The target was the mechanosensitive ion channel MscS C-terminal domain-containing protein, from bacteria.

Target sequence: MPNGEIKVASNLSKFFARVNLNIGIAYNSDLEKVIRVVNKVGNQLAEDKNWKEMIIKPLQFLRVDDFGDSAIIIKILGETKPIKQWDVAGEFRKRLKIAFDKNGIEIPFPQRVIHQAE

Starting minibinder sequence: GLSKREKLFISLKYLLEEEGLEELLKALEKAFEKYETFEDFLDALADEFYKKYPENFYYFSEPSEEEAKENMKEDFEELAEQYEEYLEEESQ

Predicted starting complex, target first:
Amino acid sequence: MPNGEIKVASNLSKFFARVNLNIGIAYNSDLEKVIRVVNKVGNQLAEDKNWKEMIIKPLQFLRVDDFGDSAIIIKILGETKPIKQWDVAGEFRKRLKIAFDKNGIEIPFPQRVIHQAE
Amino acid sequence: GLSKREKLFISLKYLLEEEGLEELLKALEKAFEKYETFEDFLDALADEFYKKYPENFYYFSEPSEEEAKENMKEDFEELAEQYEEYLEEESQ
């Protein structure tokens, strides 16, 4: 192989992919509960035998990122092996939705006020 | 120096080869030869990757193909930027 390709290959072993999720939750949500549920799902996914080899840093709550029109926006961050981030993010969102439902945490769809007819 | 298009190509080619993803590798090489701008190259890659991973790019209650592809393009840009960070650190 050309020397340039060998150099790139040896350094790409340090590469990672970032999973960077913004999730909306209802304004009346219990933020401490949300943080616990998010972190539990992230840890459980990172410990799952089918997923652990893809995950470098478990997905965890990072911060409240903004106050949106219809939702508090929270940021969740994790790291995976490159090109695995999309599979991992998808599974995390699936498990998080189930966990939020079980814990009564609402993910609101942005809503417009529909009563302007008056 | 290398363009963002070339940096993405080199990084992604290596990763796809490591994972044995032959169909995506062929798509990467074809898109690189066909599209000379970074933006057109990104669009082509997002199309091919979306075909592979459609279910994994849906957001809660607001899934759209366009949103998924935009997120993929952001990930590809990040990969190209990591290549630049590697080169910067090595030169110091």
């Amino acid at each position: 192989m050309p020397n340039g390709e060998i150099k790139v290959a040896s350094n790409l072993s340090k590469f990672f992919a970032r999973v960077n999720l913004n999730i909306g939750i209802a304004y009346n949500s219990d933020l401490e509960k949300v943080i616990r549920v998010v972190n539990k799902v992230g840890n459980q996914l990172a410990e799952d035998k089918n997923w652990k080899e893809m995950i470098i840093k478990p997905l965890q709550f990072l911060r409240v990122d903004d106050f949106g029109d219809s939702a508090i926006i929270i940021k969740i961050l994790g790291e995976t092996k490159p090109i695995k981030q999309w599979d991992v993010a998808g599974e995390f969102r699936k498990r998080l939705k189930i966990a939020f439902d079980k814990n009564g945490i609402e993910i609101p769809f942005p809503q417009r006020v529909i009563h302007q007819a008056e | 120096g290398l363009s963002k298009r070339e940096k993405l190509f080199i990084s992604l080619k290596y990763l796809l080869e490591e994972e044995g993803l032959e169909e995506l590798l062929k798509a990467l090489e074809k898109a690189f030869e066909k599209y000379e701008t970074f933006e057109d190259f990104l669009d082509a890659l997002a199309d091919e990757f979306y075909k592979k991973y459609p279910e994994n790019f849906y957001y809660f209650s607001e899934p759209s193909e366009e949103e998924a592809k935009e997120n993929m393009k952001e990930d590809f840009e990040e990969l190209a930027e990591q290549y630049e960070e590697y080169l910067e650190e090595e030169s110091q």

All structures and binding outcomes described here were computed, and none was measured.

## Trial 1: Q82->K

The predicted affinity was compromised by Q82->K. In binder helix 4, Q82 had rested against target F15 and hydrogen-bonded to the backbone of target F16. The lysine variant could not be placed reliably on the target, so loss of that amide bond was only a plausible explanation. The starting sequence remained the working design.

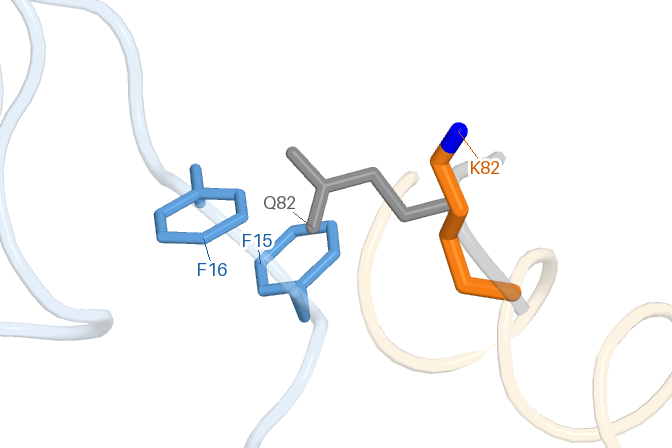
Q82->K near target F15 and F16, with the old side chain gray, the new one orange and target residues blue. Only one of the repeated predictions is pictured each time, with dashes for its possible hydrogen bonds; the text follows the consensus of the predictions, so the two can differ.

## Trial 2: Y53->K and F60->Y

Together, Y53->K and F60->Y were expected to strengthen the complex. Binder loop residue Y53 had lain against target W86 and D87, whereas K53 found no stable partner. Y60 kept the phenylalanine's contacts with target I23, K97 and I107, though not R93 and L96. Elsewhere, binder Q82 and Y83 gained packing on target F16 and F15, respectively. Neither substitution could be credited alone, and both entered the working design.

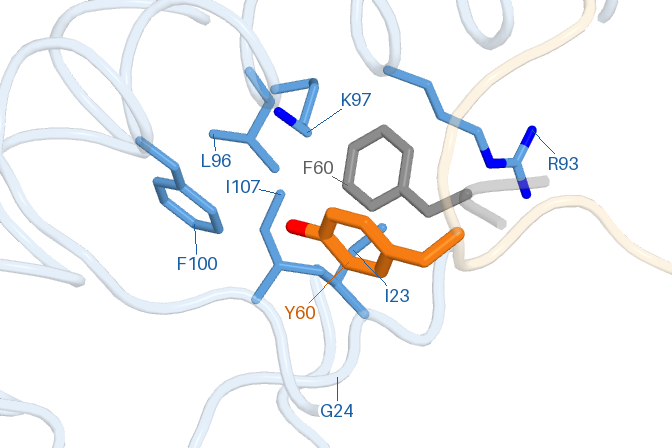
F60->Y among target I23, R93, L96, K97, F100 and I107.

## Trial 3: L21->E

Our calculations indicated that L21->E favored complex formation. This binder loop leucine had only grazed target I83, and the glutamate made no lasting contact, while binder E78 lost its salt bridge to target R18. The contacts did not explain the gain, although a negative charge may have suited the vicinity of target K84. E21 was carried forward.

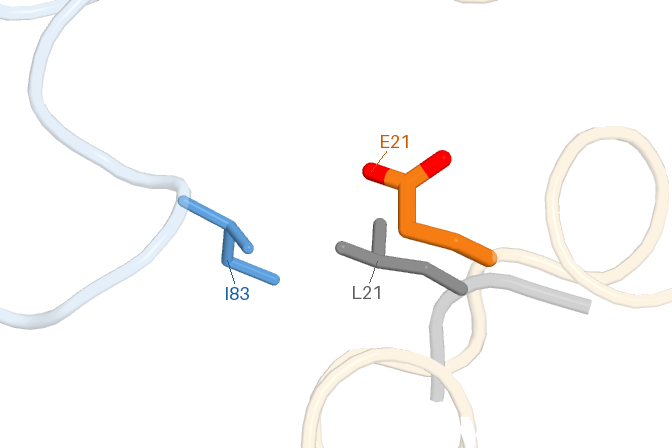
L21->E beside target I83.

## Trial 4: N56->R and Q82->N

The predicted affinity fell sharply with N56->R and Q82->N. Binder loop residue N56 had touched target G90 and hydrogen-bonded to E91. In a shifted pose, R56 formed a salt bridge with target D87 but approached the like charge of K84. N82, shorter than glutamine by a methylene group, lost hold of target F15 and F16, perhaps for lack of reach. Both substitutions were discarded.

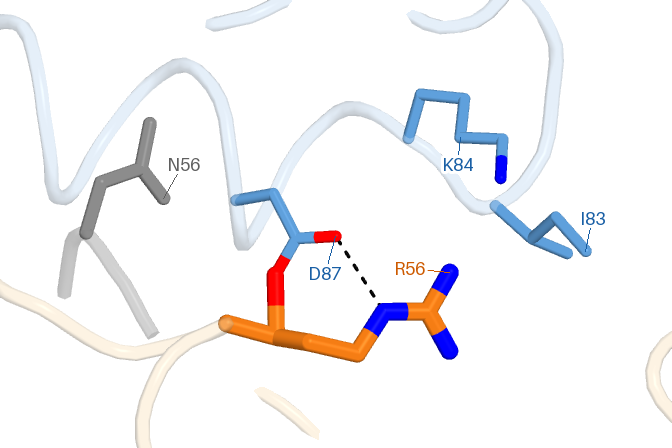
N56->R near target I83, K84 and D87, with the old binder laid onto the new pose.

## Trial 5: E89->Q

E89->Q was expected to leave the complex essentially unchanged. Replacing the acid with an amide near the end of binder helix 4 removed a salt bridge to target K14. Exposed ion pairs often contribute little because water competes for both charges, which may have applied here. The working design kept E89.

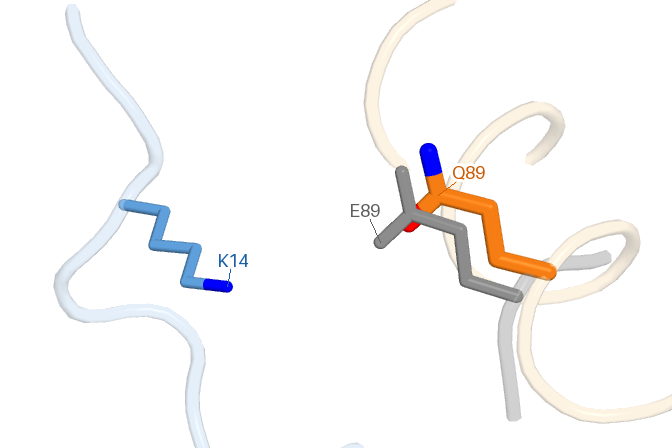
E89->Q beside target K14.

## Trial 6: L16->K and Y59->R

Our calculations indicated that L16->K with Y59->R strongly disfavored complex formation. In binder helix 1, L16 had lightly touched target I83. K16 packed there but brought its positive charge close to target K84, and binder E19 lost its packing on both residues. Neither side chain at binder position 59 made a stable contact. Repulsion was a likely, though unisolated, cause, and the pair was dropped.

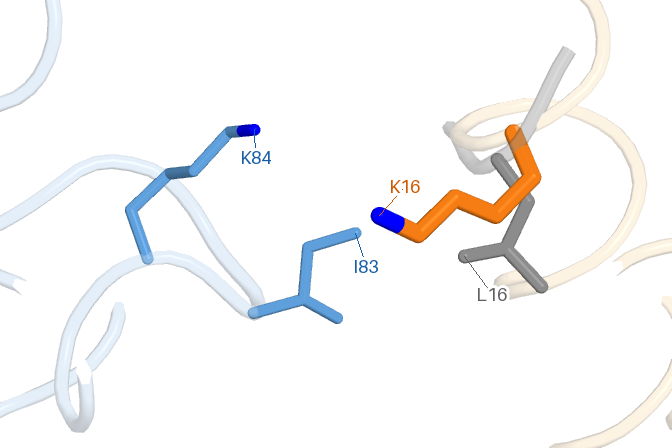
L16->K near target I83 and K84.

## Trial 7: Y58->E, E62->A and L79->V

The predicted affinity was severely compromised by Y58->E, E62->A and L79->V. In the binder loop, Y58 had leaned on target R93 and E62 had just brushed it, while L79 in helix 4 had packed against target F15. The variant gave no trustworthy pose. Shrinking side chains at separate patches may have removed too much packing, and none of the substitutions was kept.

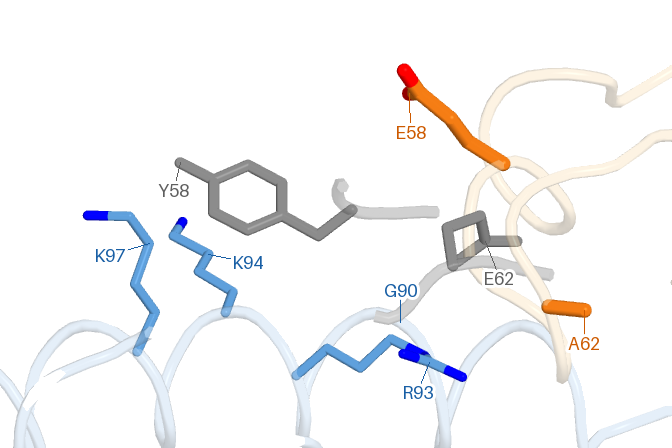
E62->A and Y58->E near target G90, R93, K94 and K97, with the variant laid onto the earlier design's pose.

## Trial 8: F49->W and Y86->K

F49->W with Y86->K was expected to weaken the complex greatly. In binder helix 3, W49 met target W86 as F49 had. In helix 4, Y86 had covered target N11 and F15, but K86 retained only F15. A flexible lysine may have been a poor replacement for the flat ring, or the larger tryptophan may have fitted badly. The working design stayed as it was.

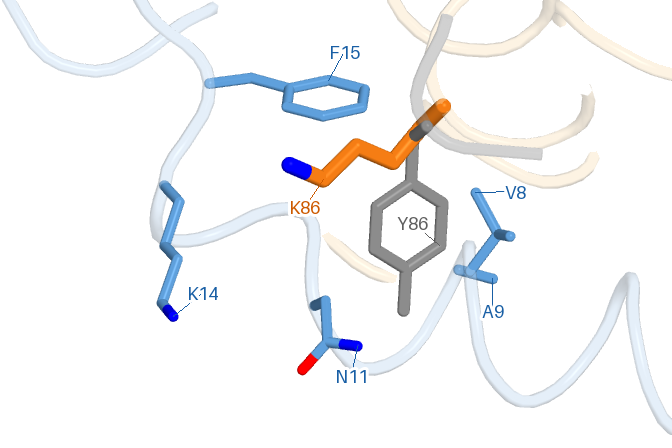
Y86->K near target V8, A9, N11, K14 and F15.

## Trial 9: F57->L, Y59->F and Y60->E

Our calculations indicated that F57->L, Y59->F and Y60->E together strongly disfavored binding. Binder position 57 touched the target only lightly with either side chain. Y60 had packed on target I107 and made a backbone hydrogen bond to R93. As the pose shifted, E60 moved to target F109, and the previously unengaged position 59 put its phenylalanine against target R93, L96, K97 and I107. A neighboring ring apparently could not make up for an aromatic residue at 60, and the set was rejected.

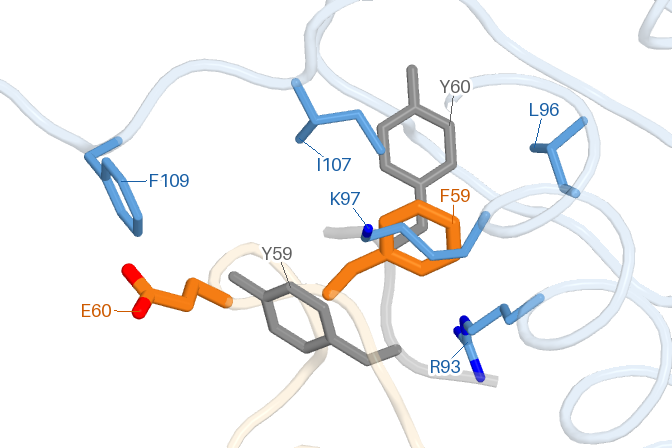
Y60->E and Y59->F near target R93, L96, K97, I107 and F109, with the old binder laid onto the new pose.

## Trial 10: Y14->L, N56->R and E89->D

The predicted affinity declined with Y14->L, N56->R and E89->D. In binder helix 1, Y14 had packed on target A9, S10 and L12 and hydrogen-bonded to the S10 backbone, whereas L14 met V8 in a shifted pose. R56 again traded the bond to target E91 for a salt bridge with D87, and D89 lost target K14. Having also appeared in trial 4, R56 was a suspect, but it was never tested alone. Nothing was carried forward.

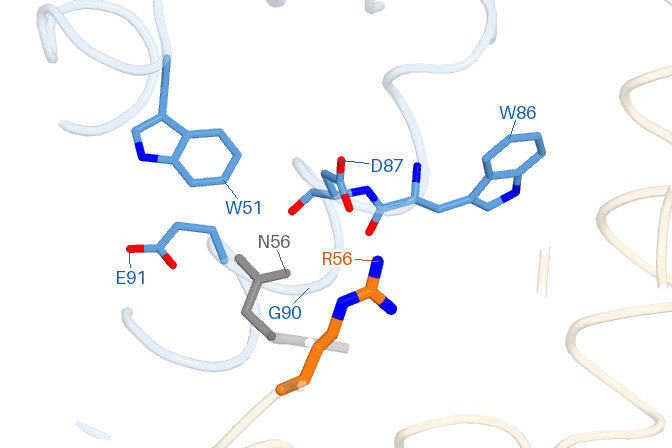
N56->R near target W51, W86, D87, G90 and E91.

## Trial 11: L2->N, Y58->E and Y86->I

L2->N, Y58->E and Y86->I were together expected to weaken the complex considerably. Binder position 2 had no stable contact before or after. E58 lost the tyrosine's packing on target R93 and formed no salt bridge in its place. I86 kept target N11 and F15 and added L12, but the pose moved and binder Y83 left target F15. Losing either ring could have been responsible, and the variant was set aside.

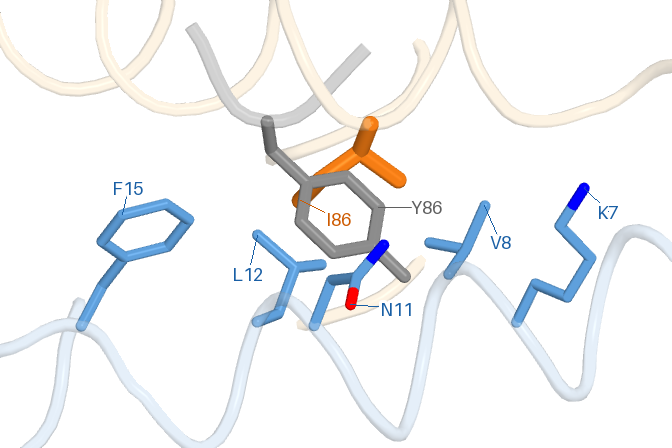
Y86->I near target K7, V8, N11, L12 and F15, with the old binder laid onto the new pose.

## Trial 12: E89->G

Our calculations indicated that E89->G was about neutral toward complex formation. The salt bridge to target K14 disappeared along with the whole side chain. As with glutamine, the result suggested that this end of binder helix 4 contributed little. E89 stayed in the working design.

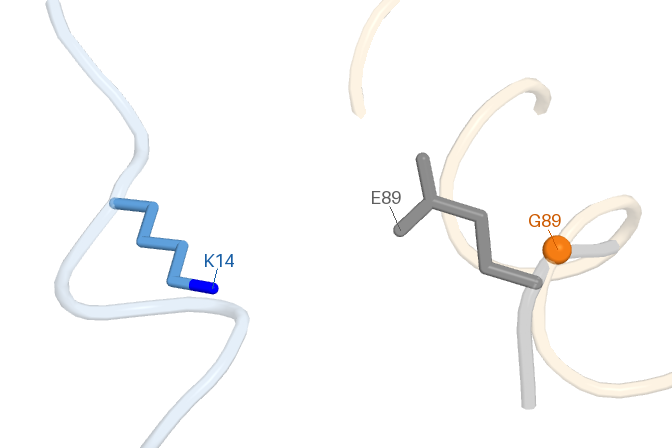
E89->G beside target K14.

## Trial 13: Y58->P

The predicted affinity was reduced by Y58->P. Proline gave up the packing on target R93, and binder E19 and Q82 lost packing on target I83 and F16, respectively. An aromatic face can lie favorably along an arginine, and losing that arrangement would also fit the Y58->E variants, although proline may have distorted the loop as well. Y58 was retained.

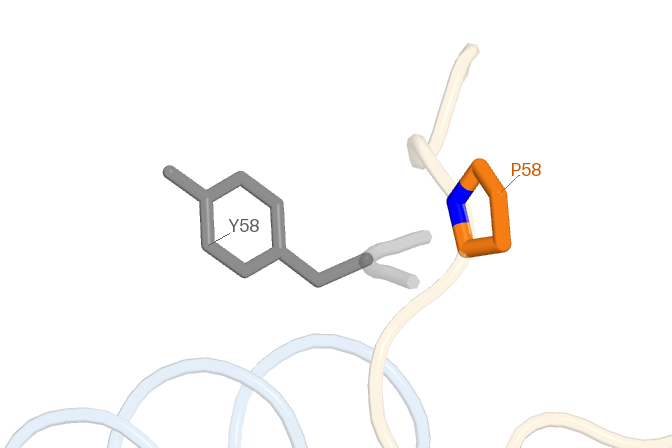
Y58->P, with the old binder laid onto the new pose and no target residue close enough to draw.

## Trial 14: Y14->N

Y14->N was expected to strengthen the complex. The smaller side chain exchanged the tyrosine's contacts with target A9, S10 and L12 for packing on V8. Farther away, binder N56 gained packing on target W86 and hydrogen bonds to the W86 backbone and to D87. Removing the ring may have let the binder seat better, a benefit that the accompanying substitutions could have masked for leucine in trial 10. N14 joined the working design.

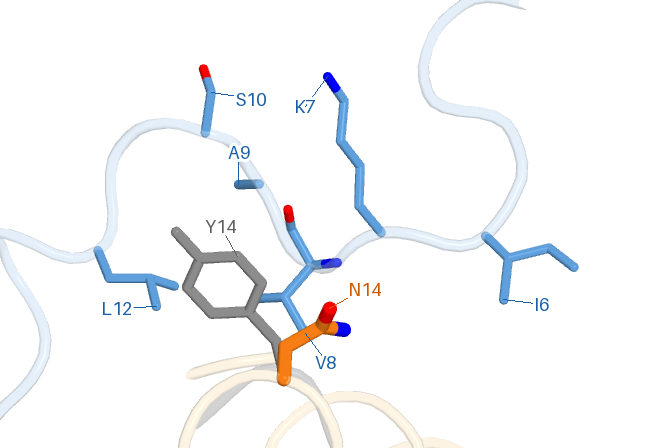
Y14->N near target I6, K7, V8, A9, S10 and L12.

## Trial 15: S11->M, L15->V and L28->V

Our calculations indicated that S11->M, L15->V and L28->V together favored complex formation. In binder helix 1, S11 had made no stable contact, whereas the longer, nonpolar M11 reached target V8 and F15. V15 kept target P82 and I83 but released L12, which binder E18 now met. Position 28 in helix 2 stayed off the interface, and binder E21 gained a salt bridge with target K84. The methionine's packing was an appealing explanation but was not isolated. All three were adopted.

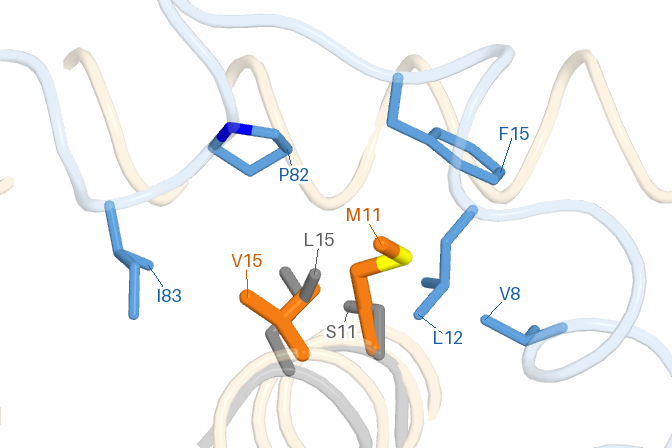
L15->V and S11->M near target V8, L12, F15, P82 and I83.

## Trial 16: L12->Q, N14->Y and E62->Q

The predicted affinity dropped steeply with L12->Q, N14->Y and E62->Q. Binder position 12 only skimmed target I83 in either form, and position 62 remained unengaged. The restored Y14 added target L12 to its V8 contact, but the pose shifted, parting binder L16, E21 and N56 from target I83, K84 and W86, respectively. This agreed with the idea that a ring at 14 hindered seating, without proving it. The working design was unchanged.

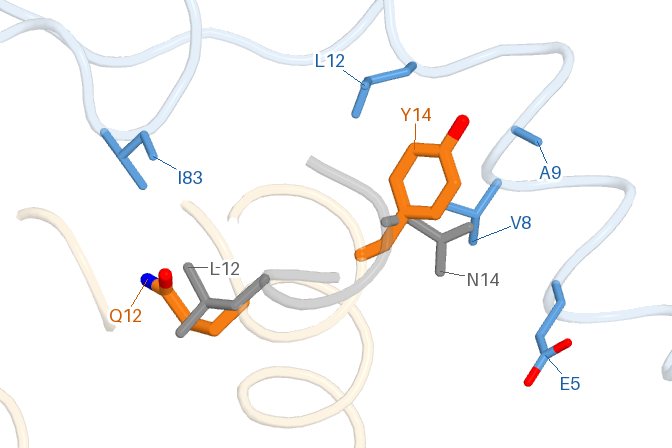
N14->Y and L12->Q near target E5, V8, A9, L12 and I83.

## Trial 17: K13->Y and D75->N

K13->Y with D75->N was expected to weaken the complex markedly. In binder helix 1, K13 had grazed target E5, whereas Y13 packed on P2. In helix 4, D75 had hydrogen-bonded to target Q85 and W86 and packed on W86. N75 kept Q85 and bonded to the target R18 backbone, but lost W86 as the pose moved. A carboxylate may have been the better acceptor for the tryptophan's ring NH, though the effects could not be separated. Neither was kept.

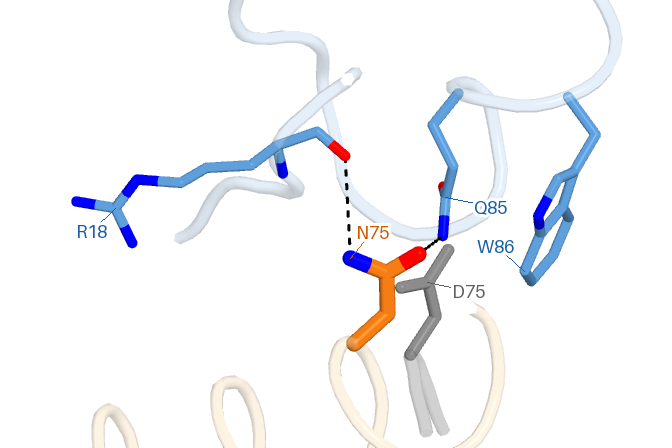
D75->N near target R18, Q85 and W86.

## The resulting design

The best design came from trial 15 and carried S11->M, Y14->N, L15->V, L21->E, L28->V, Y53->K and F60->Y. It was predicted to bind far better than the start, with a confidently modelled interface.

Final sequence: GLSKREKLFIMLKNVLEEEGEEELLKAVEKAFEKYETFEDFLDALADEFYKKKPENFYYYSEPSEEEAKENMKEDFEELAEQYEEYLEEESQ

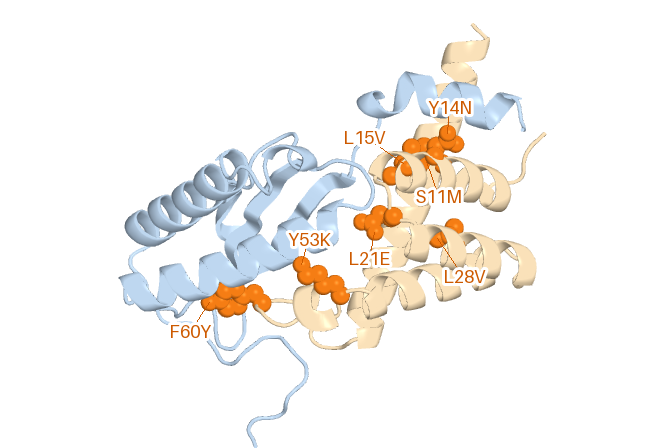
The whole final complex, with the target pale blue, the binder pale orange and side chains that differ from the start as orange spheres.

## What the predictions favored

The modelled interface centered on target W86, surrounded by the binder's nonpolar F49, F57, M72 and F76 and hydrogen-bonded by N56 and D75. Beside it, target P82 and I83 took aliphatic side chains from binder V15, L16 and L79, while target K84 paired with the acidic E19 and E21.

On one flank, the predictions favored an aromatic residue at binder position 60, against target I23, L96, F100 and I107, with tyrosines at 58 and 59 near target R93. On the other, target V8 and F15 were covered by binder M11, Y83 and Y86, with a small asparagine preferred to tyrosine at 14 and a glutamine at 82 reaching the target F16 backbone. Binder position 89 tolerated losing its charge.

The predictions disfavored lysine at binder position 82 and proline at 58. On weaker evidence from combined substitutions, they also argued against positive charges near target K84, replacing the binder's rings at 60 or 86, and neutralizing binder D75.